# Side-chain swaps in a nanobody against dihydrofolate reductase

The target is dihydrofolate reductase from Saprospiraceae.

Target sequence: MTISCIVAMNDGGCIGLNNALPWHLPADLMFFKKHTMGHHLLMGRKCFDSIGRALPGRTNIIVTRNPEFAISDCLIVGSIGEGILRARERGEQELFIIGGGQIYNQSKALWNKLYLTLVGNHGPCDTYFPELSLDRWTLDSREDREPDGKNPLPHSFRIYSKKTAHPG

Starting nanobody, numbered sequentially rather than by an antibody scheme: QLQLVESGGGLVQAGGSLRLSCTASGSTVVMGWFRQGPGKEREFVAYIIVGNGNTYYADSVKGRFTISRDNAKNTLYLQMNSLKSEDTAVYYCAAIAGPYDPDYVWGKGTRVTVSS

Predicted structure:
Amino acid sequence: MTISCIVAMNDGGCIGLNNALPWHLPADLMFFKKHTMGHHLLMGRKCFDSIGRALPGRTNIIVTRNPEFAISDCLIVGSIGEGILRARERGEQELFIIGGGQIYNQSKALWNKLYLTLVGNHGPCDTYFPELSLDRWTLDSREDREPDGKNPLPHSFRIYSKKTAHPG
Amino acid sequence: QLQLVESGGGLVQAGGSLRLSCTASGSTVVMGWFRQGPGKEREFVAYIIVGNGNTYYADSVKGRFTISRDNAKNTLYLQMNSLKSEDTAVYYCAAIAGPYDPDYVWGKGTRVTVSS
Repeated sequence: MTISCIVAMNDGGCIGLNNALPWHLPADLMFFKKHTMGHHLLMGRKCFDSIGRALPGRTNIIVTRNPEFAISDCLIVGSIGEGILRARERGEQELFIIGGGQIYNQSKALWNKLYLTLVGNHGPCDTYFPELSLDRWTLDSREDREPDGKNPLPHSFRIYSKKTAHPG
Repeated sequence: QLQLVESGGGLVQAGGSLRLSCTASGSTVVMGWFRQGPGKEREFVAYIIVGNGNTYYADSVKGRFTISRDNAKNTLYLQMNSLKSEDTAVYYCAAIAGPYDPDYVWGKGTRVTVSS
């Protein structure tokens, strides 16, 4: 099973402001939907609260230490490891870790693949992506986009795969 | 279904001001303005993110236009100052109804004509 991280951030690593996205970029939401549809999503409780509902067409796994937390349309787990196991047992081929910042930081050693949107926007920010060195990652694809009629911000879609431990 | 109704368009002399309004019939997470000038494609003007108040403006309108929102009236505003002939367009209100929804809902538009 592939464990993938999917994230949109600016050059400073900003991913959020007041439990909402810092920018509006429909193309990124389309990219997110395209790659995650039909898959298991793993997220923290705060990330779920920010979204406000289970994302349709995907299996939503919420990581929380609160044993009384329950949502009828979601799988509730006590840890990232439990969430990964639940997805594997259900036959998942690619699990998507969608945030927030704590979940990214706690899971980054496990990622096999990274779906990164770089957004050309600067401004107020209170939530950041954890430090990640790309030295051990191969860039598999890159699509640079200029603003257009629906998308007011320049952006870049990049997909990375983690390098093997034994080069050549 | 989310519906958007614009108002406030009209004829104004260069250097003048207008305020556009857009009332939404339901919940939104982002609201904004786009415009389409004669023989041109629709272009972005400004947006506001409802949850955090963050705004963004096209370079062509920065310093002259101000986007704002009245939560109690569920109404978006665009204050347009120092108007130029290049601002002549149909102005469309646009909104995103829910988180992670990529599709805009569009208003019917309101015409702004800037005369010299």

All structures and binding effects described here are computed predictions, and none is measured.

## D101→L

The swap D101→L in the binder's third hypervariable loop, CDR3, is predicted to disfavor binding. The aspartate only grazes target L29, and the leucine cannot be placed reliably, so the contacts do not explain the loss. The starting design stays.

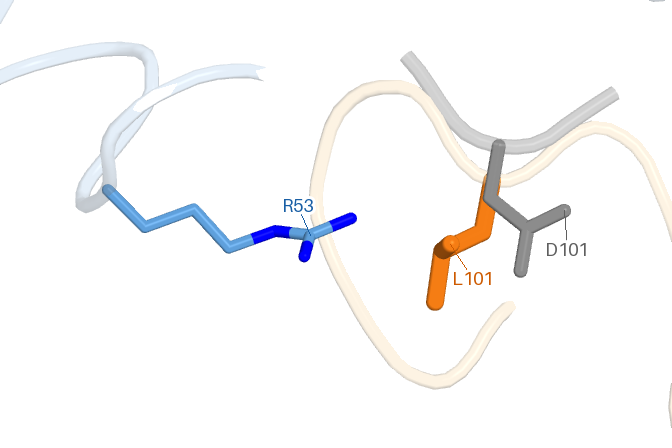
D101→L near target R53, with the old side chain gray, the new one orange and the target blue. The close-ups each come from a single predicted structure, whose polar contacts are dashed; the discussion ignores those that don't recur across predictions.

## G98→Y

Relative to the starting design, G98→Y strengthens the predicted association. Glycine at this CDR3 position makes no lasting contact, whereas tyrosine lies against target R53. An aromatic ring offers a broad face for an arginine side chain, which may account for the gain. The swap is kept.

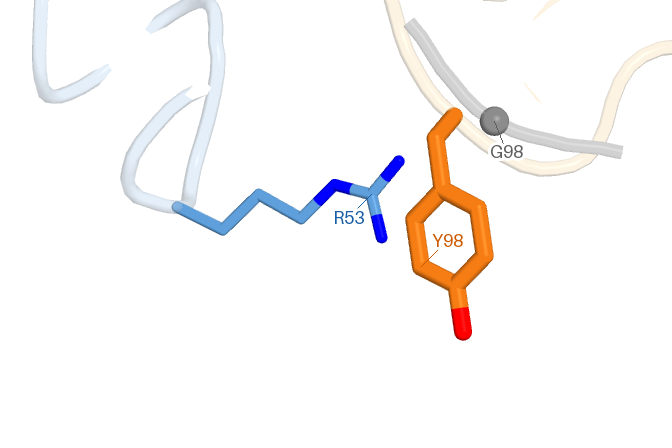
G98→Y beside target R53.

## P99→Q

The P99→Q variant is predicted to bind far more strongly than the best design so far. Proline rests on target I51. Glutamine keeps that contact, reaches target L21 and forms a backbone-to-backbone hydrogen bond with I51. Its binder neighbors also gain: Y98 meets target L55 and P56, and Y100 meets L55. Proline restricts the backbone and lacks an amide hydrogen, so replacing it plausibly lets the loop settle more closely. Q99 is carried forward with Y98.

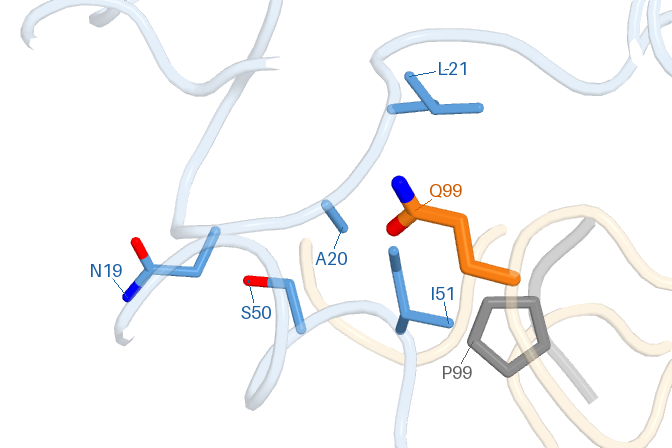
P99→Q with target A20, L21, S50 and I51.

## Y104→D

At the end of CDR3, Y104→D has an essentially neutral influence on predicted binding. Tyrosine hydrogen-bonds to target H24 and leans on H24 and P26, while aspartate finds no stable partner. Those contacts appear dispensable, or are offset as binder P102 meets target K33. The swap is not kept.

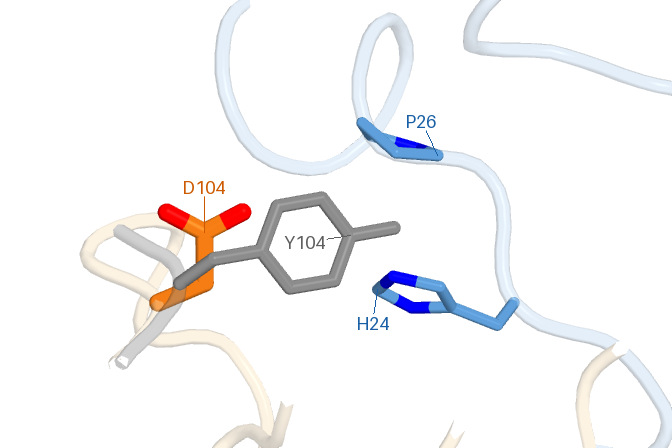
Y104→D with target H24 and P26.

## N54→V

Relative to the best design so far, N54→V leaves the modelled association about the same. This CDR2 asparagine hydrogen-bonds to the backbone of target P22, whereas valine merely brushes target L17 and P22. The bond seems to add little on balance. N54 stays.

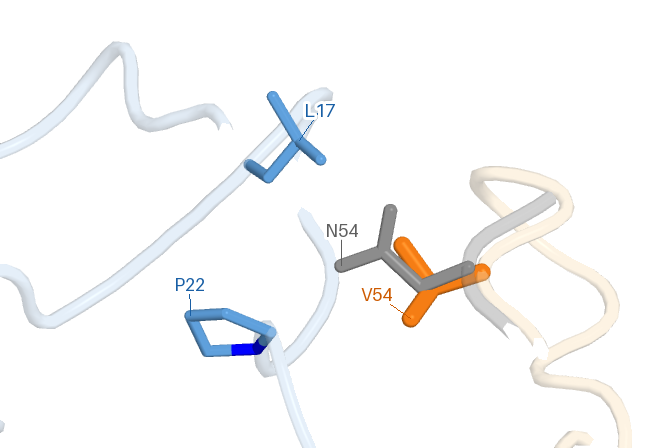
N54→V with target L17 and P22.

## Y47→L

The Y47→L variant is expected to bind more weakly. From the framework just before CDR2, tyrosine hydrogen-bonds to the backbone of target H24 and touches both H24 and P152. Leucine, shorter and without a hydroxyl, retains only the packing against H24, which likely explains the decline. Binder Y98 also slips off target L55 and P56. Y47 is retained.

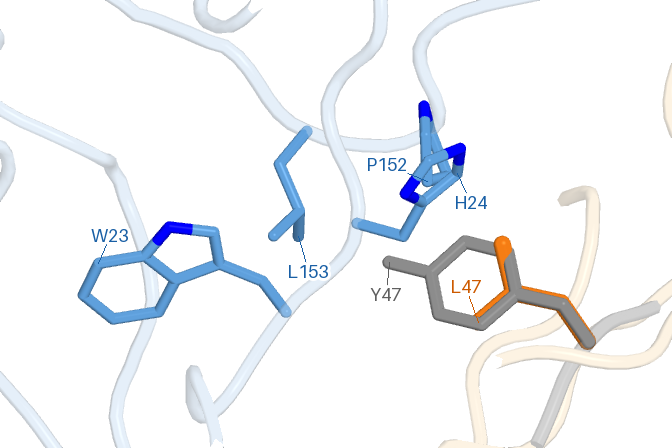
Y47→L with target W23, H24, P152 and L153.

## I49→Y

At the start of CDR2, I49→Y strongly disfavors predicted binding. Isoleucine nestles against target P22 and W23, but tyrosine meets target A20 instead. Nearby, binder G51 loses its hydrogen bond to target N18, and binder N52 loses its bond to the backbone of target L21. The ring is probably too bulky here and displaces the loop. I49 stays.

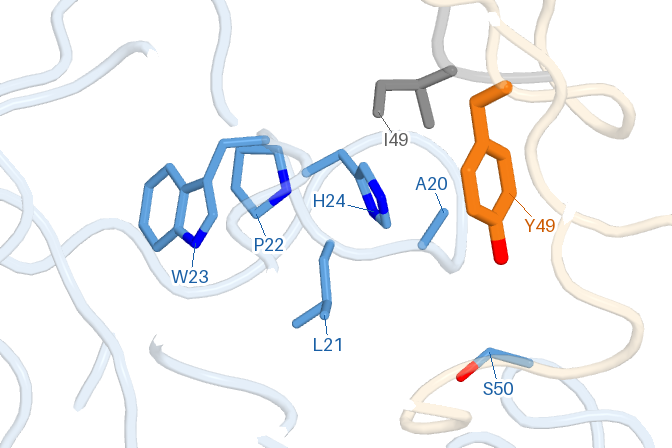
I49→Y with target A20, L21, P22 and W23.

## N52→I

Compared with the best design so far, N52→I weakens the computed association. This CDR2 asparagine hydrogen-bonds to the backbone of target L17 and L21. Isoleucine touches target L17, A20 and P22, but its side chain cannot form such bonds, and the link from binder G51 to target N18 also disappears. Added nonpolar contact seems a poor exchange, and the swap is dropped.

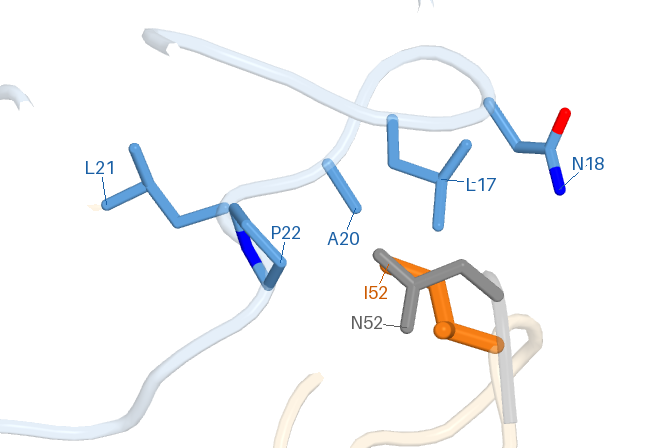
N52→I with target L17, N18, A20, L21 and P22.

## Y98→G

The Y98→G variant is predicted to bind far more weakly. Removing the ring gives up target R53, L55 and P56, and binder Q99 loses both its contact with target L21 and its backbone bond to target I51. The loss is more pronounced than the gain from introducing tyrosine beside proline, suggesting that Y98 also helps hold Q99 in place. Y98 remains.

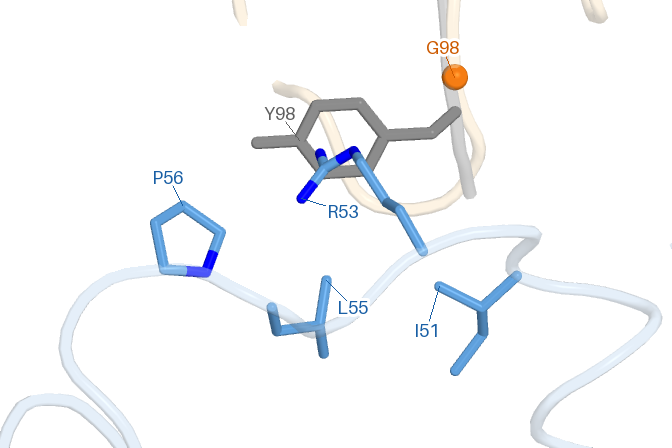
Y98→G with target I51, R53, L55 and P56.

## N52→D

Within CDR2, N52→D strongly disfavors modelled binding. Aspartate has nearly the shape of asparagine and still touches target L17, yet the bonds to the backbone of target L17 and L21 vanish. A likely reason is that the carboxylate cannot donate hydrogen bonds and brings negative charge near backbone carbonyls. A new salt bridge between binder D101 and target R53 does not compensate, so N52 stays.

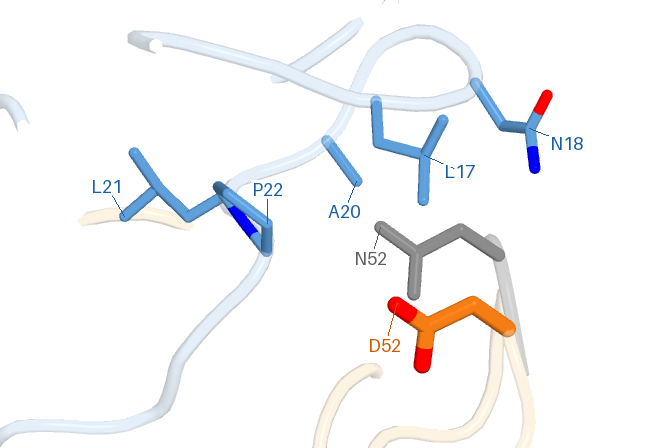
N52→D with target L17, N18, A20, L21 and P22.

## N52→L

Relative to the best design so far, N52→L weakens the predicted association. Leucine spreads across target L17, N18, A20 and P22 but, like isoleucine, forfeits the hydrogen bonds to the target backbone. Binder G51 again loses its bond to target N18. Polar complementarity appears to matter more here than breadth of contact, and the swap is set aside.

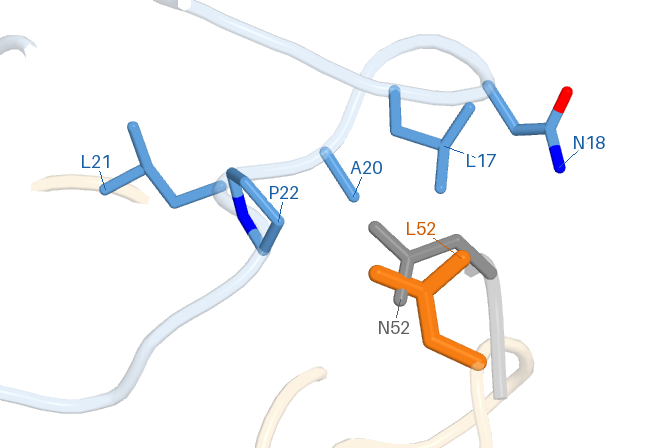
N52→L with target L17, N18, A20, L21 and P22.

## Y100→F

All told, the Y100→F variant is expected to bind much like the best design so far. The CDR3 tyrosine sits against target F32, I51 and L55, and phenylalanine against target L21, L29, I51 and L55. All these partners are hydrophobic, which may be why the hydroxyl is not missed. Y100 is retained.

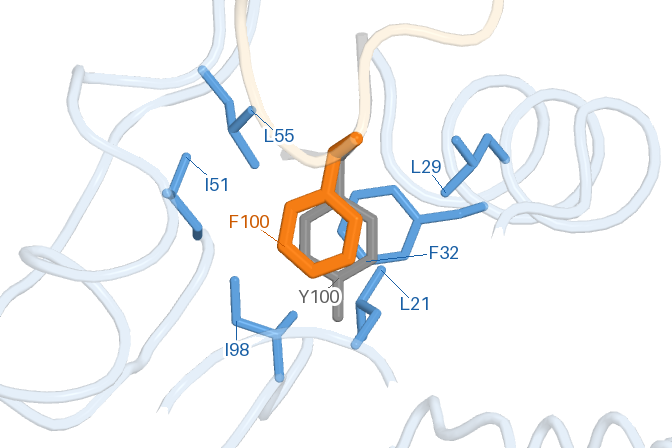
Y100→F with target L21, L29, F32, I51 and L55.

## I96→V

At the base of CDR3, I96→V favors predicted binding. Both side chains touch target H24, so the direct contact does not explain the gain. Further along the loop, Y98 trades target L55 and P56 for G52, while Q99 reaches target A20 and exchanges packing on target L21 for a hydrogen bond to its backbone. The smaller valine may allow the loop to reseat. V96 joins Y98 and Q99.

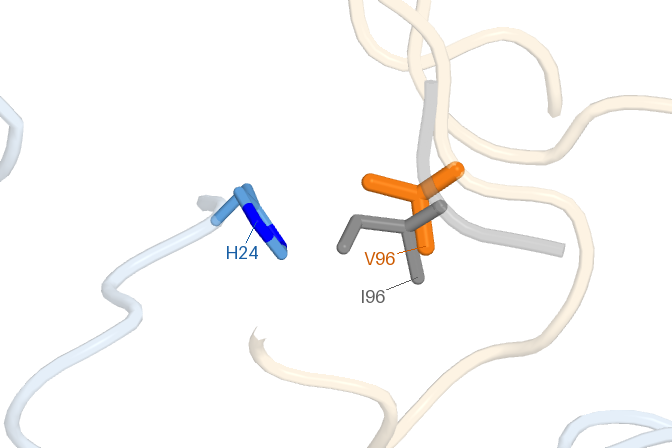
I96→V beside target H24.

## Y100→M

Against the best design so far, now carrying V96, Y100→M hardly alters the computed association. Methionine keeps the tyrosine's contacts with target L29, F32 and I51, and although it loses target L21, binder Q99 now rests there. A flexible nonpolar chain apparently serves this patch as well as a ring. Y100 stays.

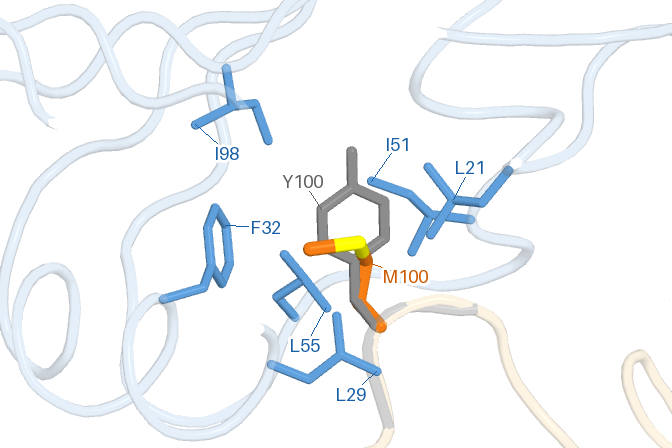
Y100→M with target L21, L29, F32 and I51.

## Y98→N

The Y98→N variant is predicted to bind more weakly. Asparagine still reaches target R53 but no longer G52. Binder Q99 also loses its packing against target A20 and S50 and its bond to the backbone of target L21. As with glycine, a smaller residue seems to leave its neighbor less well supported. Y98 is kept.

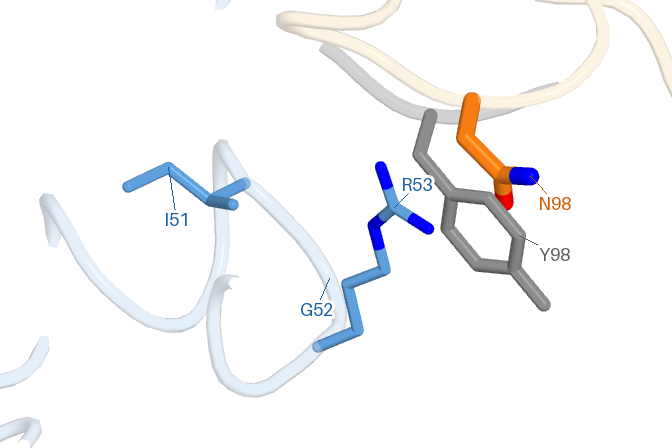
Y98→N with target I51, G52 and R53.

## N52→L in the presence of V96

With V96 in place, N52→L again disfavors predicted binding. Leucine covers target L17, N18, A20 and P22 as before, at the cost of the asparagine's bonds to the target backbone and the bond from binder G51 to target N18. The preference for asparagine thus survives the change in CDR3, and the swap is not kept.

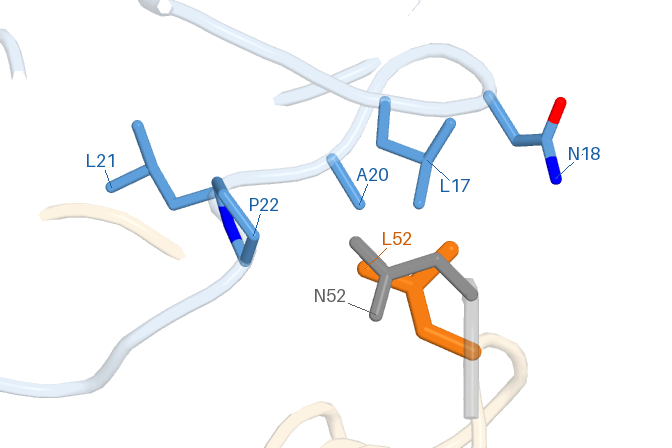
N52→L with target L17, N18, A20, L21 and P22.

## The design with I96→V + G98→Y + P99→Q

The best design overall carries I96→V + G98→Y + P99→Q. It is predicted to bind far more strongly than the starting nanobody, and its interface is modelled with confidence.

Final sequence: QLQLVESGGGLVQAGGSLRLSCTASGSTVVMGWFRQGPGKEREFVAYIIVGNGNTYYADSVKGRFTISRDNAKNTLYLQMNSLKSEDTAVYYCAAVAYQYDPDYVWGKGTRVTVSS

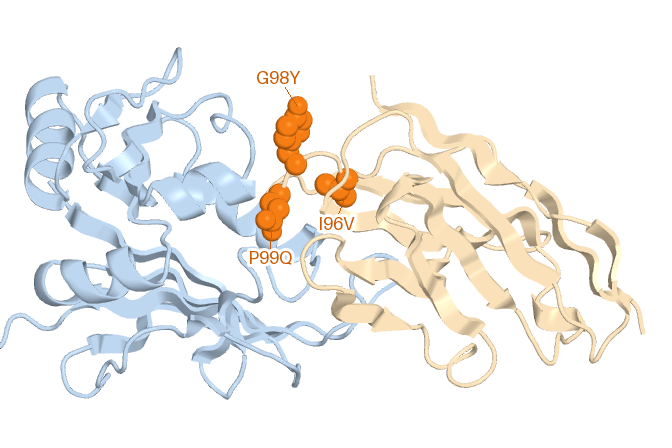
The whole final complex, with the target pale blue, the binder pale orange and the side chains that differ from the start as orange spheres.

## What this target wants from a binder

Along the target loop from L17 to H24, the predictions favor a close fit and hydrogen bonds to the backbone. Binder position 52 does best with the neutral amide of asparagine, position 49 prefers compact isoleucine to tyrosine, and position 47 benefits from a tyrosine that spans target H24 and P152.

In CDR3, they favor tyrosine at 98 against target R53, glutamine over proline at 99 near target L21 and S50, and valine over isoleucine at 96. Binder position 100 faces the hydrophobic patch around target L29, F32 and I51, where tyrosine, phenylalanine and methionine serve about equally. The binder also tolerates valine at 54 and aspartate at 104, so not every modelled hydrogen bond is essential.

The predictions argue against leucine at binder positions 47 and 101, nonpolar replacements at 52 and asparagine at 98. They argue most strongly against a bulky ring at 49, a negative charge at 52, proline at 99, and glycine at 98 once Q99 is present.